# Side-chain swaps in a nanobody against a DUF1659 protein

The target was a DUF1659 domain-containing protein from Peptostreptococcaceae, possibly one domain of it. Its site comprised a largely nonpolar helix face, an adjoining loop and a nearby strand.

Target sequence: MAILSVKNLSSIKLKLNYGVDLNGKAVVKSKTFPNVKADATDDSIFEVANALVKLQEHSLVDVIRVDNTSLSA

Starting nanobody sequence: QVQLVESGGGLVQAGGSLRLSCAASGRDFTLKAMGWFRQAPGKEREFVAVVVVSVGITDYAHSVKGRFTISRDNAKNTVYLQMNSLKPEDTAVYYCAVLVYSEYTGDQNYWGQGTQVTVSS

Modelled complex:
Amino acid sequence: MAILSVKNLSSIKLKLNYGVDLNGKAVVKSKTFPNVKADATDDSIFEVANALVKLQEHSLVDVIRVDNTSLSA
Amino acid sequence: QVQLVESGGGLVQAGGSLRLSCAASGRDFTLKAMGWFRQAPGKEREFVAVVVVSVGITDYAHSVKGRFTISRDNAKNTVYLQMNSLKPEDTAVYYCAVLVYSEYTGDQNYWGQGTQVTVSS
């Protein structure tokens, strides 16, 4: 019996620098954007991440692609 | 050069709705993102919503999530902000902002003149 593999929608997780708190410690917050096409290229995902943050004027700490694949028999 | 024309502001009672629009015009530019910011008297300007033009991914400030919806007209360079369940705390001048690419300037932000939204009790 063959195992079926189905690629579901991906998501993008961004880590953003919101500046420093009262103690001088960096404030880093995460945002997750679902419903990204599974076949989206890493280049296009990075471009989208930059567009999201450039207008908001936060610095980008990290861009994480999260893929989801269902396996069944 | 990019020109932004905002409209749709006004006076509304709490619980009501308004729809803001912003049209971007000009030559030799590519829109990359469009968004809305707001500034209440005595406060810093704050982010409200953004949409990435190429893919339609959106983001919202926590304070408006679930009540405001950003959208675009595919046939025009126009962004909308549908504001539902308005609260007196939403009273502010609302600014349209765009991220634009041009071969002469690279990536550049442009800002509208602002439109007043007043939510009364």

Numbering ran sequentially along each chain, without an antibody scheme. All structures and effects on binding were computational predictions, not measurements. Each design was compared with the baseline, the best design up to that point, and every swap was on the binder.

## The helix face and its borders

The first design changed two CDR2 residues, Val52 to Ile and Asp59 to Tyr. Val52 had packed against target Val48, Ala51 and Leu52, while Asp59 had a salt bridge to target Lys31, a hydrogen bond to Gln56 and contact with Phe33. The predicted hold loosened. No reliable pose emerged, and crowding and lost charge pairing were both possible causes.

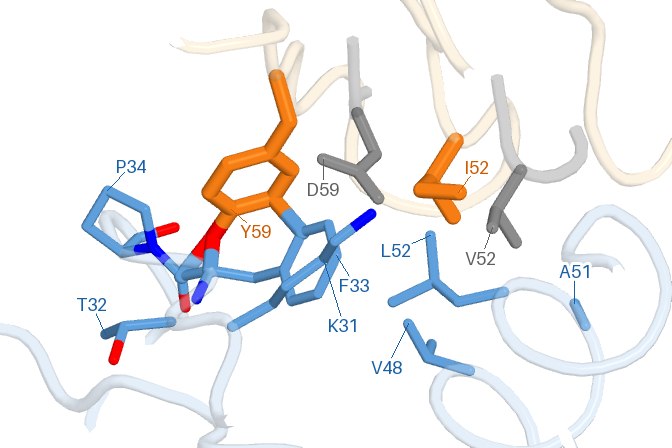
Val52 to Ile and Asp59 to Tyr near target Lys31, Phe33, Val48 and Leu52, with old side chains gray, new ones orange and target residues blue. Each close-up shows one of several predicted models, with close polar atoms joined by dashes; only those that persist from model to model count as bonds in the text.

Ala33 to Arg replaced a CDR1 methyl group that lay against target Leu55. Predicted affinity decreased. The complex could not be modelled confidently, suggesting that a long, charged side chain fitted poorly there.

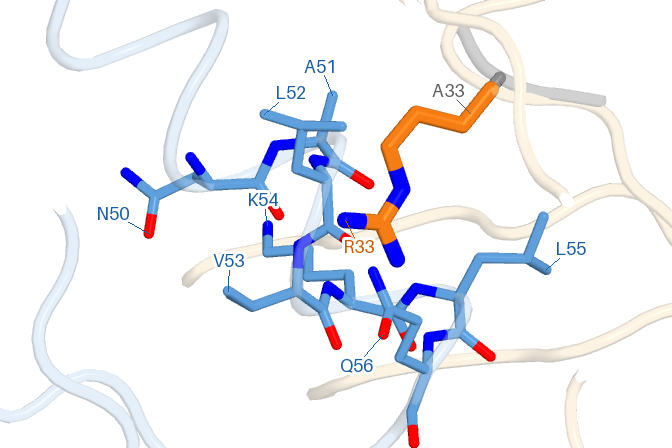
Ala33 to Arg, overlaid on the earlier pose, near target Ala51 and Leu55.

Val55 to Pro altered a CDR2 contact with target Val48. Modelled binding roughly matched the baseline, and the swap was not kept. Proline, also compact and nonpolar, made the same contact.

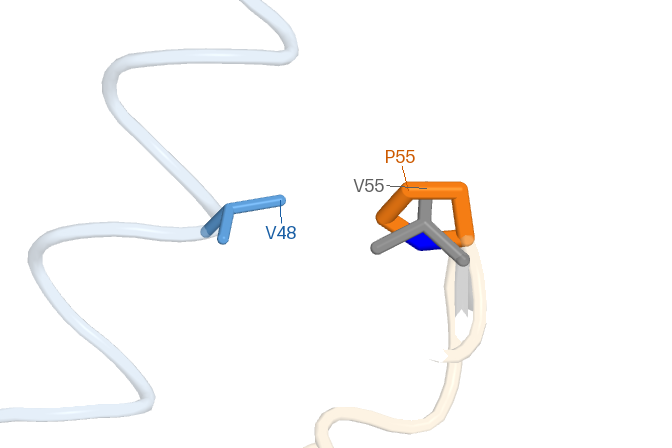
Val55 to Pro beside target Val48.

Ala33 to Ser was paired with Leu99 to Phe in CDR3. Both original residues had touched target Leu55, and Leu99 also met Ala51 and Lys54. The pair was predicted to enhance affinity and became the baseline. Ser33 packed against target Ala51 and hydrogen-bonded to its backbone, while Phe99 retained leucine's partners. Binder Phe47 gained contact with target Leu55 and Glu57, including a backbone hydrogen bond to the latter, although binder Asp107 lost its salt bridge to target Lys54. Either the hydroxyl or the broader ring could have helped.

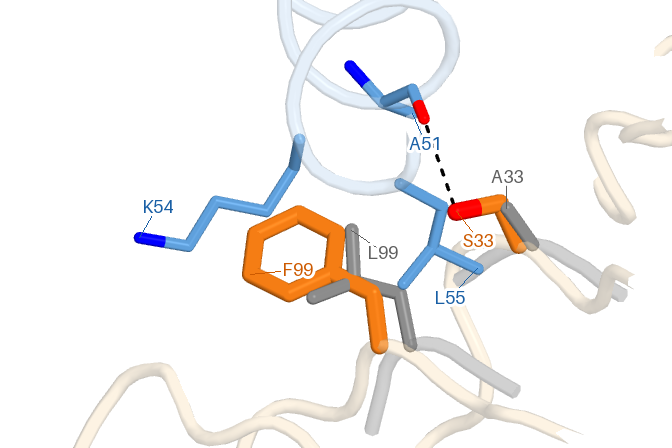
Ala33 to Ser and Leu99 to Phe against target Ala51, Lys54 and Leu55.

Asn109 to Thr changed a CDR3 residue that only grazed target Lys54 and Leu55. The computed hold tightened, and the swap was kept. Threonine remained just as peripheral. Binder Val50 traded target Gln56 for Leu52, binder Ile57 left Leu52, and the new Phe47 hydrogen bond disappeared. These shifts did not clearly explain the gain.

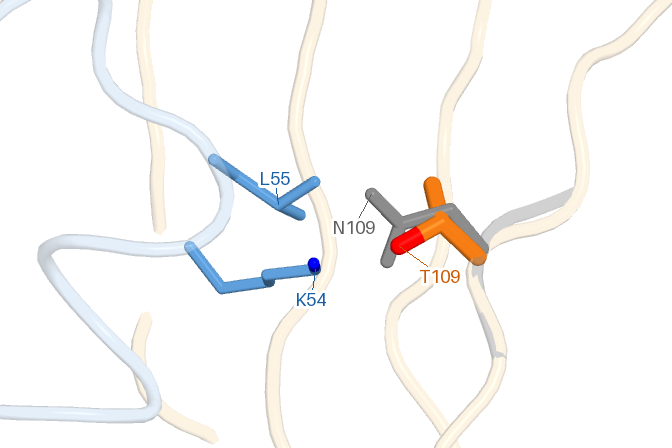
Asn109 to Thr near target Lys54 and Leu55.

## The Val48 patch and neighboring helix contacts

Val55 to Met lengthened a side chain that had touched only target Val48. Predicted affinity increased, making this the baseline. Methionine also reached target Val36 and Ser44, and this wider packing apparently outweighed the loss of the hydrogen bond between binder Asp59 and target Gln56.

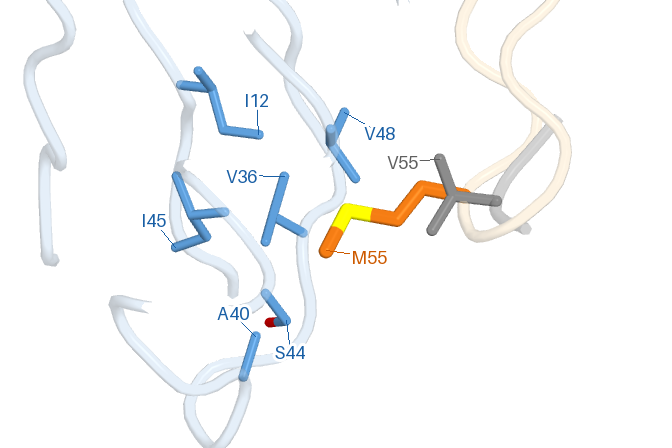
Val55 to Met among target Val36, Ser44, Ile45 and Val48.

Ser33 to Met and Val52 to Tyr replaced the hydrogen-bond partner of target Ala51 and the valine resting on target Val48, Ala51 and Leu52. Modelled binding fell far below the baseline. No dependable pose was found, perhaps because either larger side chain crowded the helix.

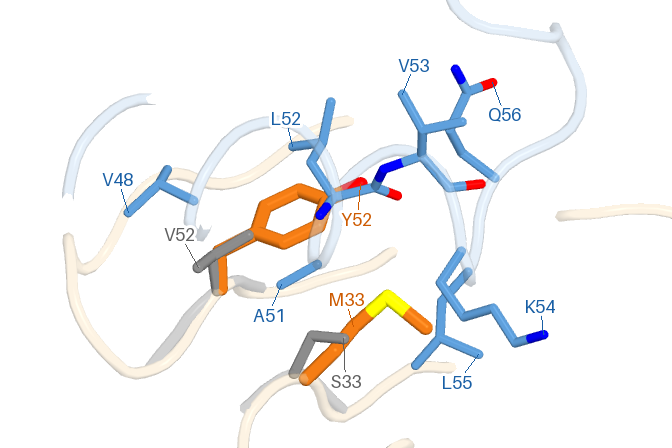
Ser33 to Met and Val52 to Tyr, overlaid on the earlier pose, near target Val48, Ala51 and Leu52.

Met55 to Leu changed the residue spanning target Val36, Ser44 and Val48. It was predicted to reduce affinity sharply. Leucine retained only Val48, suggesting that a shorter, branched chain lacked methionine's reach despite being similarly hydrophobic.

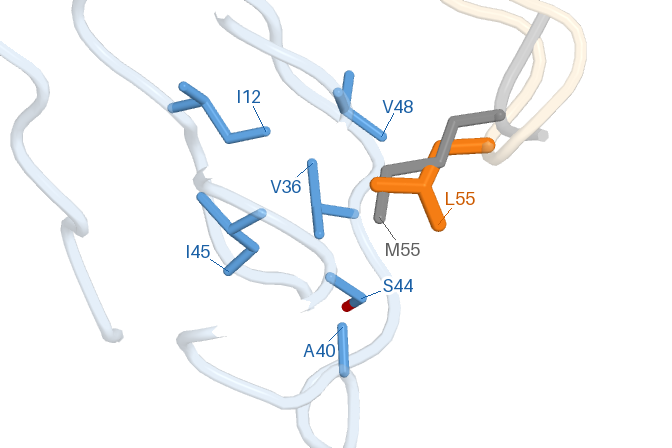
Met55 to Leu near target Val36, Ser44 and Val48.

Ser33 to Thr added a methyl group at the contact with target Ala51, while Val50 to Glu altered a CDR2 residue packed against target Leu55. The predicted hold loosened greatly. The pose was uncertain; burying a carboxylate against leucine was a plausible cost, but threonine's branch could also have interfered.

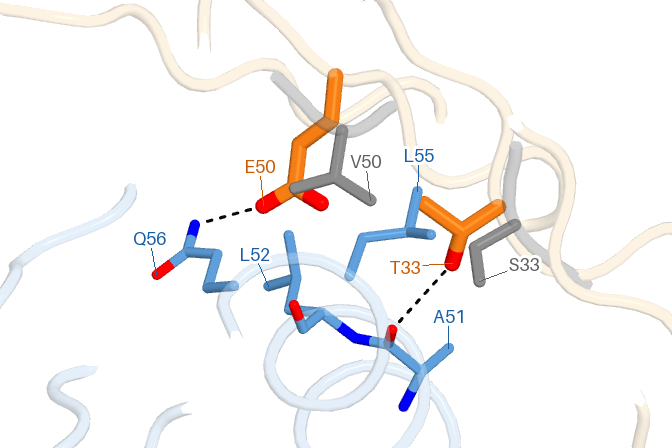
Ser33 to Thr and Val50 to Glu near target Ala51, Leu52 and Leu55.

Ser33 to Tyr and Phe99 to Arg replaced two residues touching target Ala51, with Phe99 also covering Lys54 and Leu55. Computed affinity decreased steeply. No trustworthy pose resulted. Tyrosine may have been too bulky, and arginine would have placed positive charge beside the target's lysine.

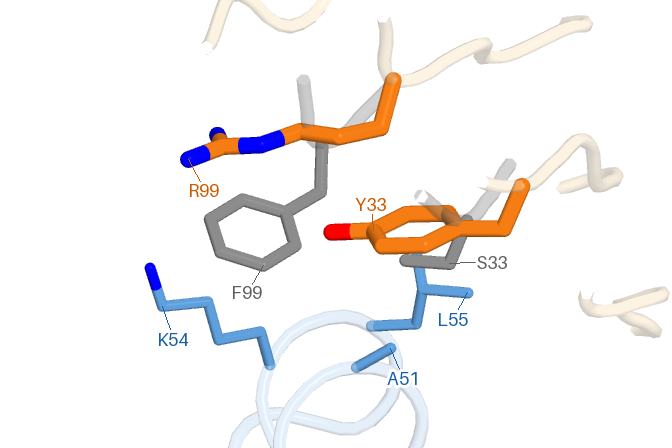
Ser33 to Tyr and Phe99 to Arg near target Ala51, Lys54 and Leu55.

## The strand and the outer loop positions

Asp59 to Tyr, this time alone, replaced the salt-bridge partner of target Lys31. The variant underperformed the baseline in predicted binding. Tyrosine hydrogen-bonded to target Tyr18 and packed against Lys31, Phe33, Leu52 and Gln56, but this broader contact apparently did not compensate for the charge pair.

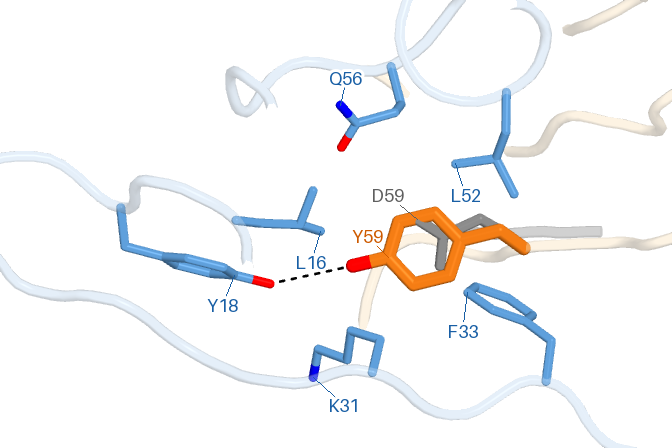
Asp59 to Tyr among target Tyr18, Lys31, Phe33, Leu52 and Gln56.

Asp28 to Gly removed a CDR1 side chain with no persistent target contact. The swap was predicted to be roughly neutral and was not retained. Glycine likewise stayed clear of the target, consistent with a position outside the interface.

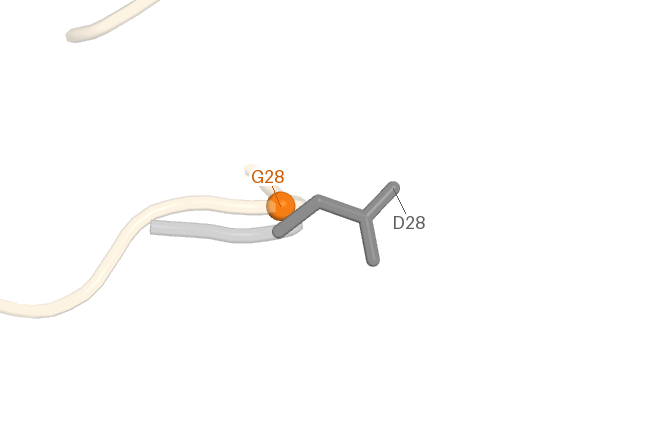
Asp28 to Gly, with no target residue close enough to draw.

Ser33 to Asn was combined with Thr58 to Ile in CDR2. The serine had bonded to the backbone of target Ala51, whereas Thr58 only brushed target Phe33. The modelled hold was much looser. The complex lacked a reliable pose; asparagine may have fitted poorly in serine's space, but its effect was not isolated.

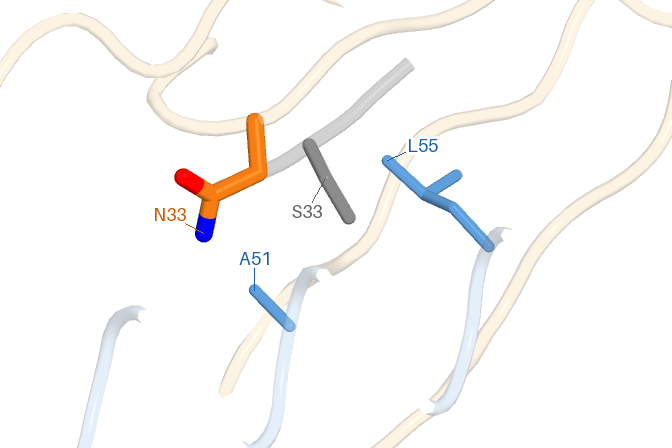
Ser33 to Asn near target Ala51 and Leu55.

## Along the helix from Ser44 to Lys54

Met55 to Thr put a short, polar residue at the contact with target Val36, Ser44 and Val48. Predicted affinity decreased markedly. Threonine scarcely reached Val48, again pointing to side-chain length. Binder Ile57 regained target Leu52 and binder Asp59 regained its bond to target Gln56, evidently without compensating.

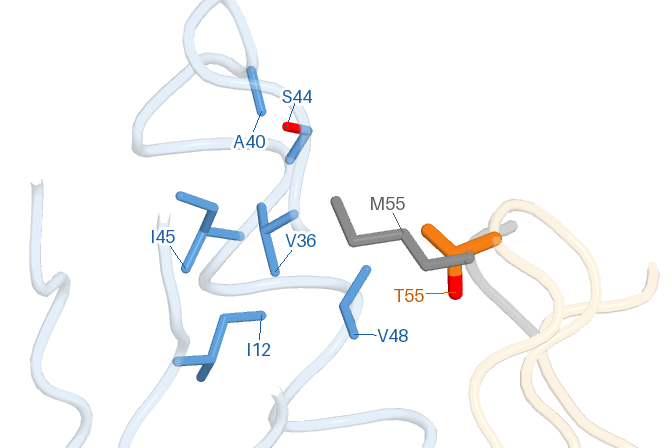
Met55 to Thr near target Val36, Ser44 and Val48.

Ser33 to Tyr and Phe99 to Ile replaced the hydrogen-bond partner of target Ala51 and the ring covering target Ala51, Lys54 and Leu55. Computed binding lagged far behind the baseline. Tyr33 packed against Ala51 and Leu55 without the hydrogen bond, Ile99 only skimmed Lys54, and binder Phe47 lost target Leu55 and Glu57. The pair may have unseated the binder from the helix end.

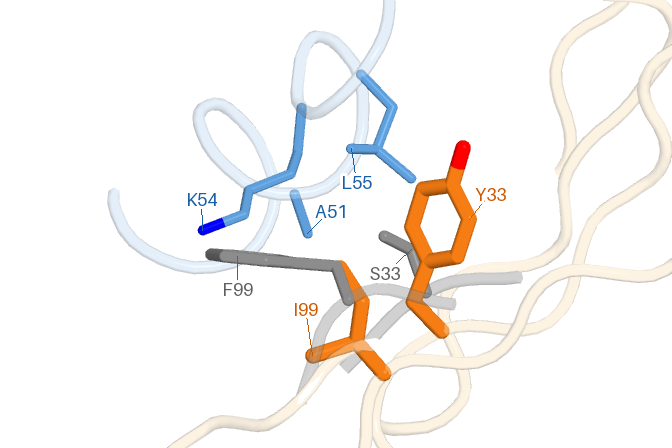
Ser33 to Tyr and Phe99 to Ile near target Ala51, Lys54 and Leu55.

Lys32 to Ile changed a CDR1 residue that formed a salt bridge with target Glu47. The swap was predicted to weaken affinity severely. Isoleucine packed against target Ala51, and binder Asp59 recovered its bond to target Gln56, but the missing charge pair probably mattered more.

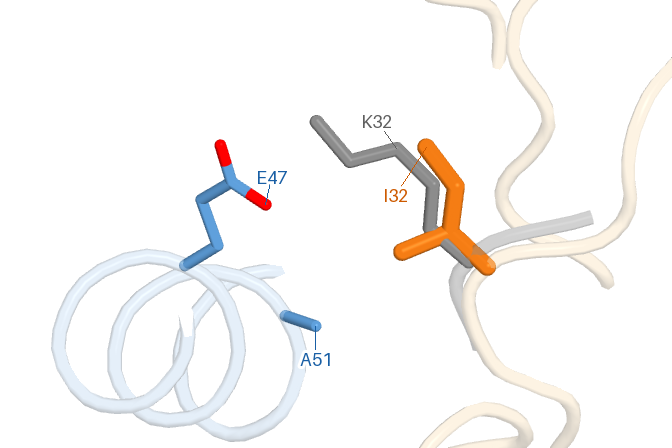
Lys32 to Ile near target Glu47 and Ala51.

Met55 to Thr and Phe99 to Thr shortened the residues covering target Val36, Ser44 and Val48 on one side and Ala51, Lys54 and Leu55 on the other. The predicted hold slackened greatly. No confident placement was obtained, consistent with lost nonpolar packing, although Met55 to Thr had been costly by itself.

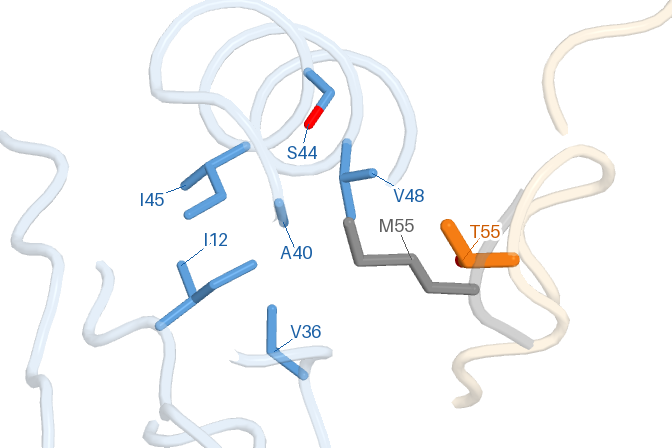
Met55 to Thr near target Val36, Ser44 and Val48.

Ser54 to Leu in CDR2 accompanied Tyr104 to Ala in CDR3. Ser54 had only lightly touched target Val48, and Tyr104 had no stable contact. Predicted affinity increased, and both swaps were kept. Leu54 packed against target Ser44, Glu47 and Val48, while Ala104 remained out of contact. Binder Ile57 gained target Val48, and binder Phe47 recovered its backbone hydrogen bond to target Glu57. Leucine's added packing was a plausible explanation, but neither swap was tested alone.

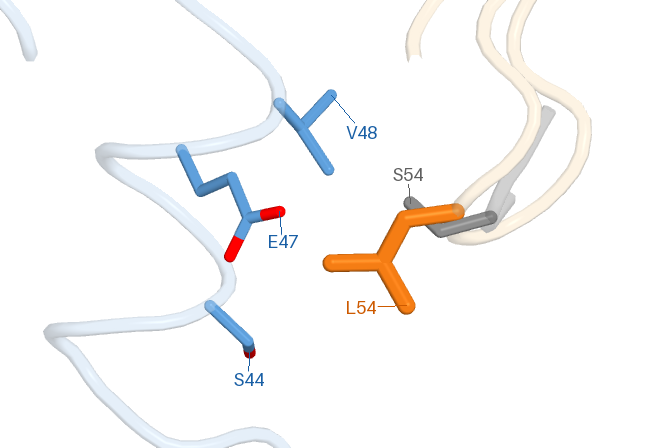
Ser54 to Leu against target Ser44, Glu47 and Val48.

## The resulting interface

This last design was the best overall, with a confidently modelled interface and far better predicted binding than the start. It carried Ser33, Leu54, Met55, Phe99, Ala104 and Thr109.

Final nanobody sequence: QVQLVESGGGLVQAGGSLRLSCAASGRDFTLKSMGWFRQAPGKEREFVAVVVVLMGITDYAHSVKGRFTISRDNAKNTVYLQMNSLKPEDTAVYYCAVFVYSEATGDQTYWGQGTQVTVSS

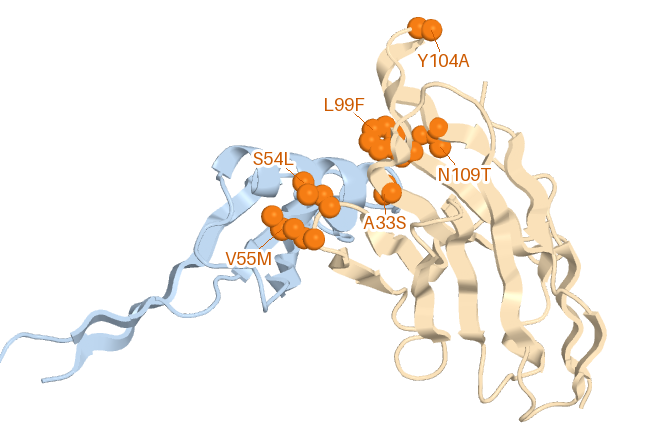
The final complex, with the target pale blue, the binder pale orange and side chains differing from the start as orange spheres.

The predictions favored nonpolar coverage of the helix and adjoining loop. Binder Phe37, Phe47, Val50 and Phe99 surrounded target Leu55, while binder Val52, Leu54, Met55 and Ile57 gathered around target Val48. Binder position 55 did best with long, flexible methionine, which ultimately also reached target Ile45. Binder position 33 appeared to need a small residue, with serine able to bond to the backbone of target Ala51.

At the edges, single swaps supported keeping binder Lys32 for target Glu47 and binder Asp59 for target Lys31. The predictions disfavored trading these charges for packing, shortening Met55 or placing arginine at position 33. Paired swaps suggested, less certainly, avoiding added bulk at binder positions 33 and 52, charge at 50 or 99, and smaller replacements for Phe99.